# Designing a two-helix minibinder against a phage protein

The starting design is a 65-residue minibinder whose two helices lie against a phage protein, or possibly one domain of it.

Target sequence: MKLSLVIAALRARCPMFAGNVAGAAEFKAIPETGKMRLPAAYVVPTEDVTAEQKSLTDYWQNVTEGFAVVVVLDNTRDERGQAAGYDAVHDVRQEIWKALLGWEPDADAGPVAYSGGQLLDMDRGRLYYQFEFMLTREITEEDTRQQDDLNALDELKTVEIDFDYIDPGNGPDGIIEHHTKINLSE

Starting binder sequence: NPEEEEARARYEAALDAFEEAYEAFMRARRNGSSNEDREKLKPEYRRALLELLIALEDLQEALDQ

Co-folded model of the target and the binder:
């Protein structure tokens, strides 16, 4: 599944983030300014699980693809009555739900469904909350036949990210090239 | 700026840790490990992601000074 489609949907349909929605690839792009401010959302893959095997005569298989939307909310300093408490999570969740639930991201995908939420942390005046989603995609004999050599469903697809260290002081820097790969299945 | 450099170093370390935890989780899934084994790796992946996000926010704050 292309998580870029999820990122675009959240950017277009959740005005509360003001475009502060990022994917795994953006973790490599070290910010040069303080652009990613709160509230923020991060889209990451969680699951890619094959389900039931095909019949004896035809290849037919469902893949369950999962992703998470992790939100970072400002200022949970209050034990009660502060704007960033659990009521803020409720509002954020409803906006994300309106953006994603029931949506079919591409022609072969089933509708996005919600599979749960979890508080990750509430420290340092910030709240980190994870919302999990999933969809089911069908694989048929034609797909398998075209992919004999390269693309098993178990294979991780790598997003290749070049990571350059930029020395802000014009120091004698060697450019530190650091290649970090984050695999995203297509 | 020393604060910026320090925050950047912490972010890079957190990114390396996240990549390791992500690869371990995805490898266990790909290799057909038991559901129990995958469930043990999922919390490590989540923790690494959380620490990465904390480090990212700290770096963004340092850049905003």

The binder's second helix makes most of the contacts, crossing target strands that carry Y42, V44, V70, L120 and Y128. Both helices also meet a target helix bearing F27 and P31, and the first reaches along a strand to target D48. All structures and binding changes described here are a computational model's predictions, not experimental observations.

Each variant is compared with the working design, the best one so far.

## The hydrophobic center

What happens with L53F, which replaces a binder leucine nestled among target F27, Y42, V70 and Y128?

The variant scores far below the starting design, which stays in place. The model cannot settle on a reliable binding position, so there are no new contacts to examine. A plausible explanation is that the surrounding target side chains leave room for leucine but not for a larger, rigid ring.

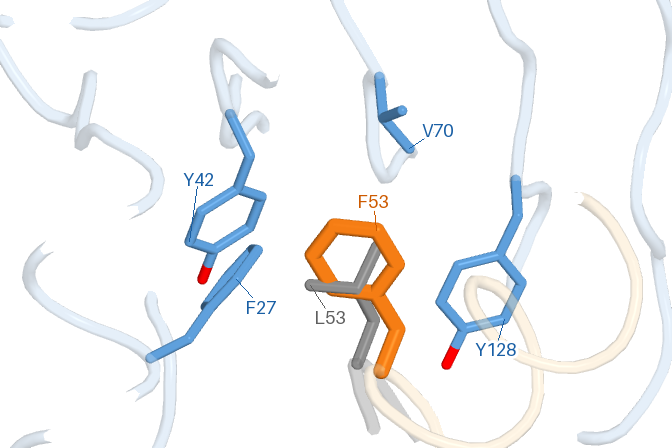
L53F with target F27, Y42, V70 and Y128; in the close-ups, the old side chain is gray, the new one orange and target residues blue. Throughout, dashed lines are the polar contacts of just the one model drawn; the description keeps to bonds found in a majority of the models.

## The two ends of the interface

How does Q60G fare, removing a side chain that rests on target P31 near the end of the second helix?

It is predicted to bind more tightly and becomes the working design. G60 only grazes target K35. Elsewhere, binder R8 leaves target I30, binder L63 leaves target P31, and binder E57 loses its hydrogen bond to target Y42. These losses do not explain the gain, and glycine usually destabilizes a helix, but the smaller residue may ease crowding against the target.

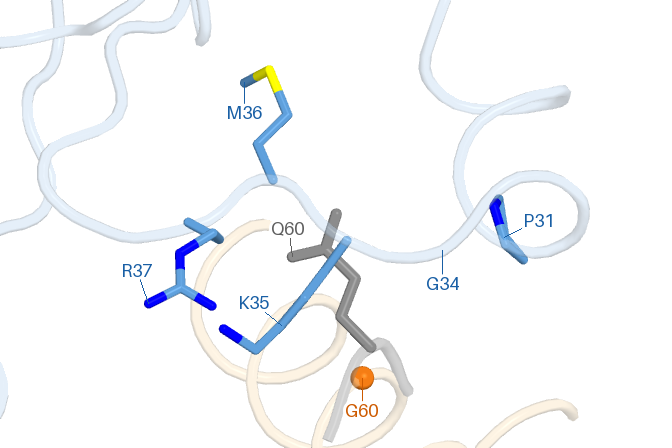
Q60G with target P31, G34, K35, M36 and R37.

At the opposite end, binder R29 lies against target E47 and D48, forming both a salt bridge and a backbone hydrogen bond with D48. What does R29Q do?

Predicted affinity is higher, and the mutation is carried forward. Q29 gives up the salt bridge but hydrogen-bonds to the backbone of target T46 as well as D48, and packs against E47, D48 and V49. Binder M26 also meets target P45 and T46, and binder R38 reaches target V49. Glutamine's amide can both donate and accept hydrogen bonds, which probably suits this strand's exposed backbone.

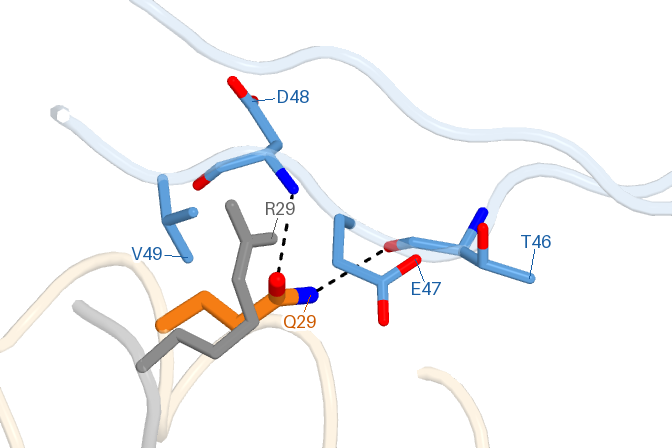
R29Q with target T46, E47, D48 and V49.

Binder E61 forms a salt bridge with target R126. Does shortening it through E61D matter?

The variant scores about the same and is not kept. D61 retains the bridge and adds another to target K35, while binder E57 gains a backbone hydrogen bond with target R126. Water competes for exposed charges, which may be why the extra pairing brings no predicted benefit.

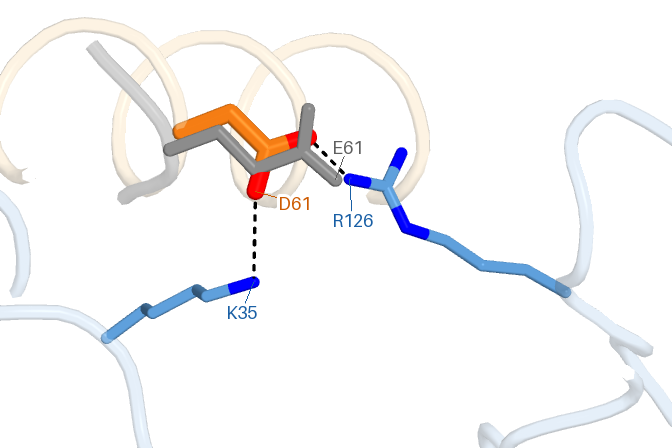
E61D with target K35 and R126.

What about L63I, where the binder's leucine now touches target G34?

The predicted effect is neutral, so leucine stays. I63 merely brushes target P31, suggesting that this position near the binder's tip contributes little.

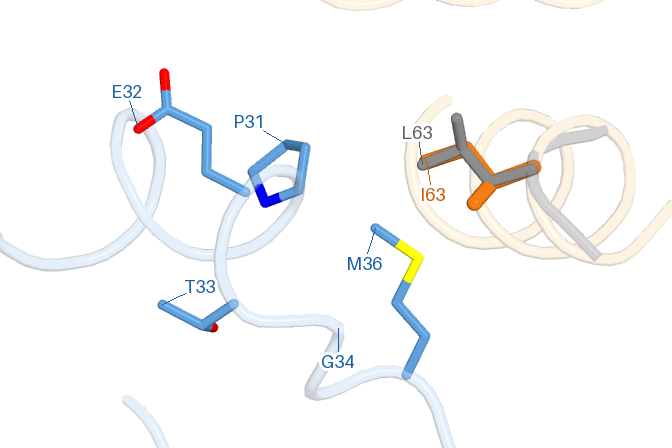
L63I with target P31, E32, T33, G34 and M36.

## Around the target helix

Binder F18, in the first helix, packs against target F27. How does the smaller side chain of F18L compare?

Predicted affinity is essentially unchanged, and the working design keeps F18. Leucine still reaches target F27; meanwhile, binder E57 picks up target K35 and binder M26 loses target P45. A hydrophobic contact here apparently does not require an aromatic ring.

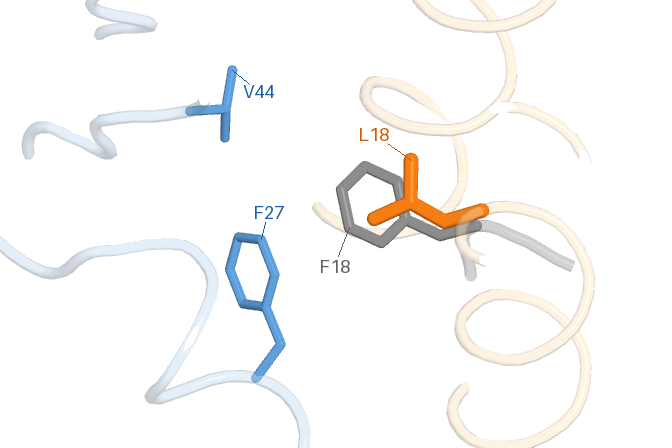
F18L with target F27 and V44.

And what does L63F do, putting a ring in place of the binder leucine beside target G34?

It scores level with the working design and is set aside. F63 touches both target P31 and G34. With leucine, isoleucine and phenylalanine all faring alike, this edge position seems largely indifferent to hydrophobic shape.

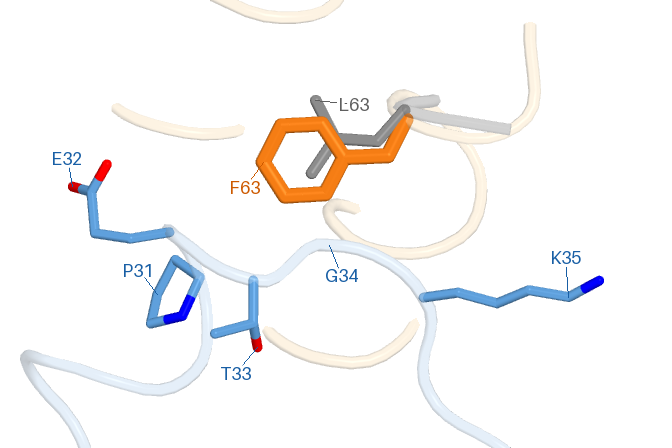
L63F with target P31, E32, T33, G34 and K35.

Binder E12 has no lasting target contact in the working design. What comes of E12F?

The mutation is computed to be neutral and is not adopted. F12 lies against target I30, and binder E57 again meets target K35. The new hydrophobic patch may be too exposed to add much.

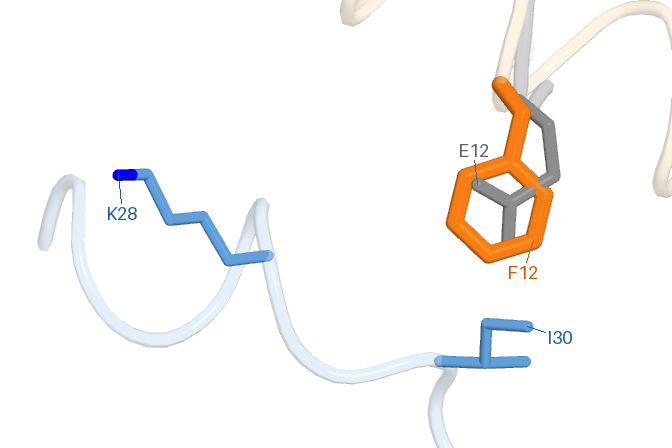
E12F with target K28 and I30.

## The target's strands

How does L53F fare with Q60G and R29Q present, the binder's leucine still sitting among target F27, Y42, V70 and Y128?

It is computed to be strongly unfavorable and is dropped. Once more, no dependable bound arrangement emerges. The same result in both backgrounds supports the idea that this site has little room for a ring.

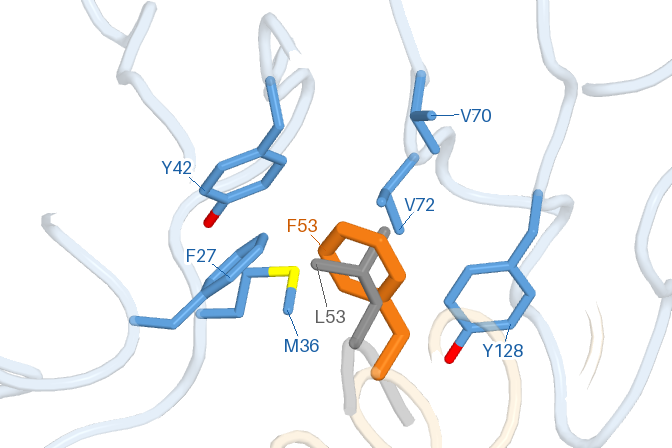
L53F with target F27, M36, Y42, V70, V72 and Y128.

Binder Q29 hydrogen-bonds to the backbone of target T46 and D48 and packs along E47, D48 and V49. What is the effect of Q29M, a nonpolar replacement of similar size?

The variant is predicted to bind more weakly, so glutamine remains. Methionine preserves the packing but loses the hydrogen bonds. Binder R38 also leaves target V49, and binder R46 leaves target Q130. Together with the arginine comparison, this suggests that the site rewards hydrogen bonding to the backbone more than charge or packing alone.

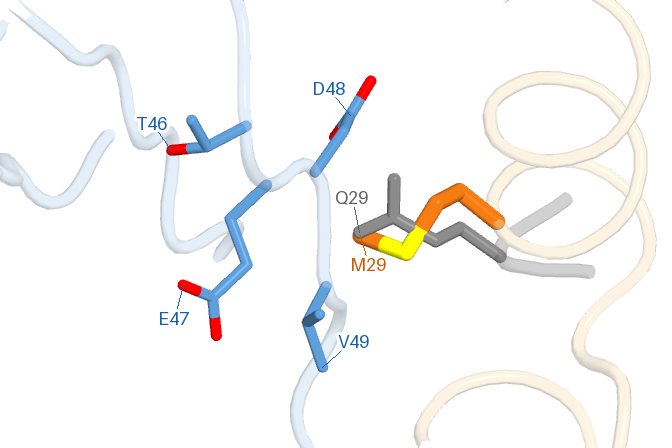
Q29M with target T46, E47, D48 and V49.

Nearby, binder R38 leans on target V49. What does R38V change?

Predicted affinity holds about steady, and the mutation is not retained. The short valine makes no persistent target contact, so the arginine's contact appears dispensable.

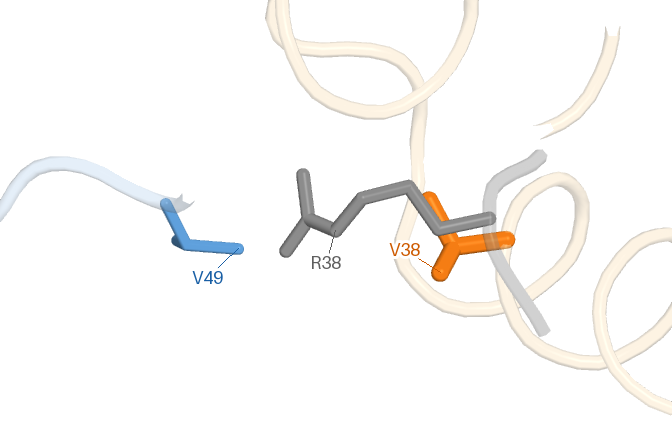
R38V with target V49.

Binder E57 rests against target V72, R126 and Y128. How does E57H perform?

The predicted effect is positive, and this variant becomes the working design. H57 hydrogen-bonds to target Y42 and the backbone of M36, and packs against M36, L38, Y42, V72 and R126. Binder L56 also gains contacts with target P31 and M36. Despite the nearby arginine, much of this site is hydrophobic. A ring that can be neutral and still form hydrogen bonds probably suits it better than a carboxylate, which is costly to bury.

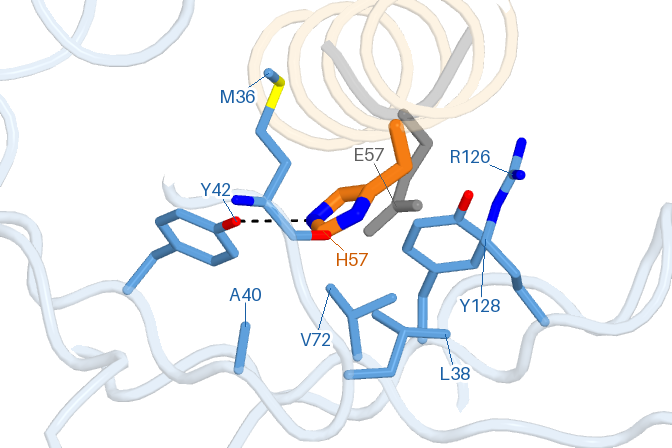
E57H with target M36, L38, A40, Y42, V72, R126 and Y128.

## Beside target F27 and Y128

What follows from F18Y, which adds a hydroxyl to the binder ring that meets target F27?

The variant scores about even with the working design and is left aside. Y18 keeps that contact, and binder L15 also touches target F27, but the hydroxyl gains no hydrogen bond to the target. As with leucine, maintaining the packing seems sufficient.

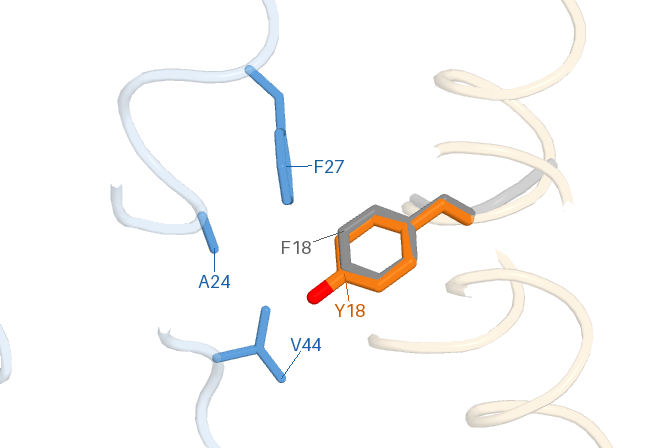
F18Y with target A24, F27 and V44.

Binder I54 packs against target Y128. How does a polar side chain do there, in I54Q?

There is no appreciable predicted effect, and isoleucine stays. Q54 still touches target Y128 and adds a hydrogen bond to target D121. That bond may simply offset the cost of drawing the amide out of water.

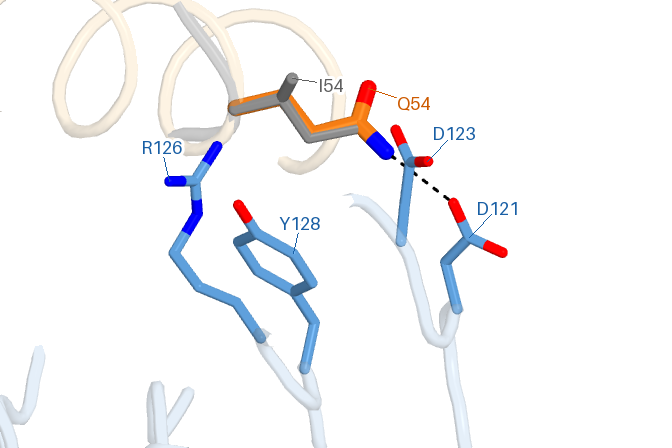
I54Q with target D121, D123, R126 and Y128.

Binder L49 lies against target F27 and V44. What happens when L49A trims it to a methyl group?

Predicted affinity is much lower, and the working design is unchanged. A49 has no stable target contact, and other parts of the interface shift. Binder Y11 loses target P31, binder M26 and Q29 lose their packing and hydrogen bond, respectively, with target T46, and binder E39 approaches the like-charged target E47. New contacts from binder F18 to target A24 and from binder R46 to target Q130 do not compensate. The leucine probably fills a central hydrophobic space and helps seat both helices.

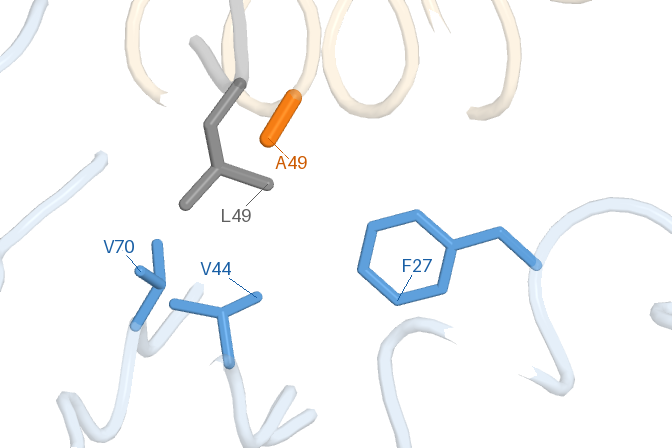
L49A with target F27, V44 and V70.

## What this target wants from a binder

The best design overall combines Q60G, R29Q and E57H. It scores far above the start, and its interface is predicted with confidence.

Final binder sequence: NPEEEEARARYEAALDAFEEAYEAFMRAQRNGSSNEDREKLKPEYRRALLELLIALHDLGEALDQ

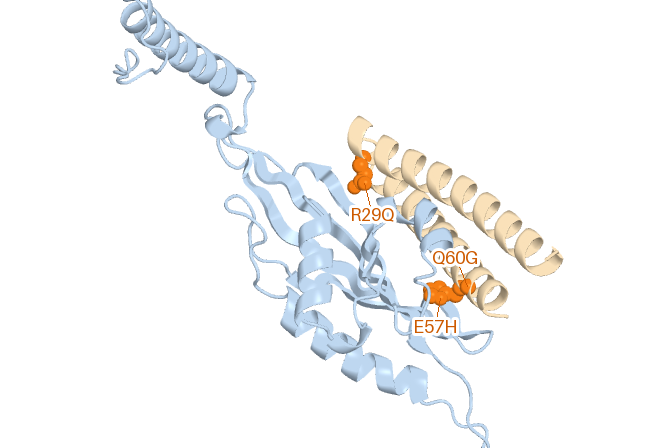
The final complex, with the target pale blue, the binder pale orange and side chains that differ from the start shown as orange spheres.

The predictions favor a closely fitted hydrophobic center, with binder L49 against target F27 and V44, and binder L53 among target F27, Y42, V70 and Y128. Around it, they favor glutamine at binder position 29 to hydrogen-bond with the strand backbone, histidine at 57 to combine packing with hydrogen bonds to target M36 and Y42, and glycine over glutamine at 60. Binder Y45, R46, L50 and D58 also contact the target, but their importance is untested.

Binder positions 12, 18, 38, 54, 61 and 63 tolerate the replacements tried, and extra contacts there bring no predicted gain. The changes to avoid, according to the predictions, are shrinking L49 to alanine, enlarging L53 to phenylalanine and giving up the hydrogen-bonding side chain at position 29.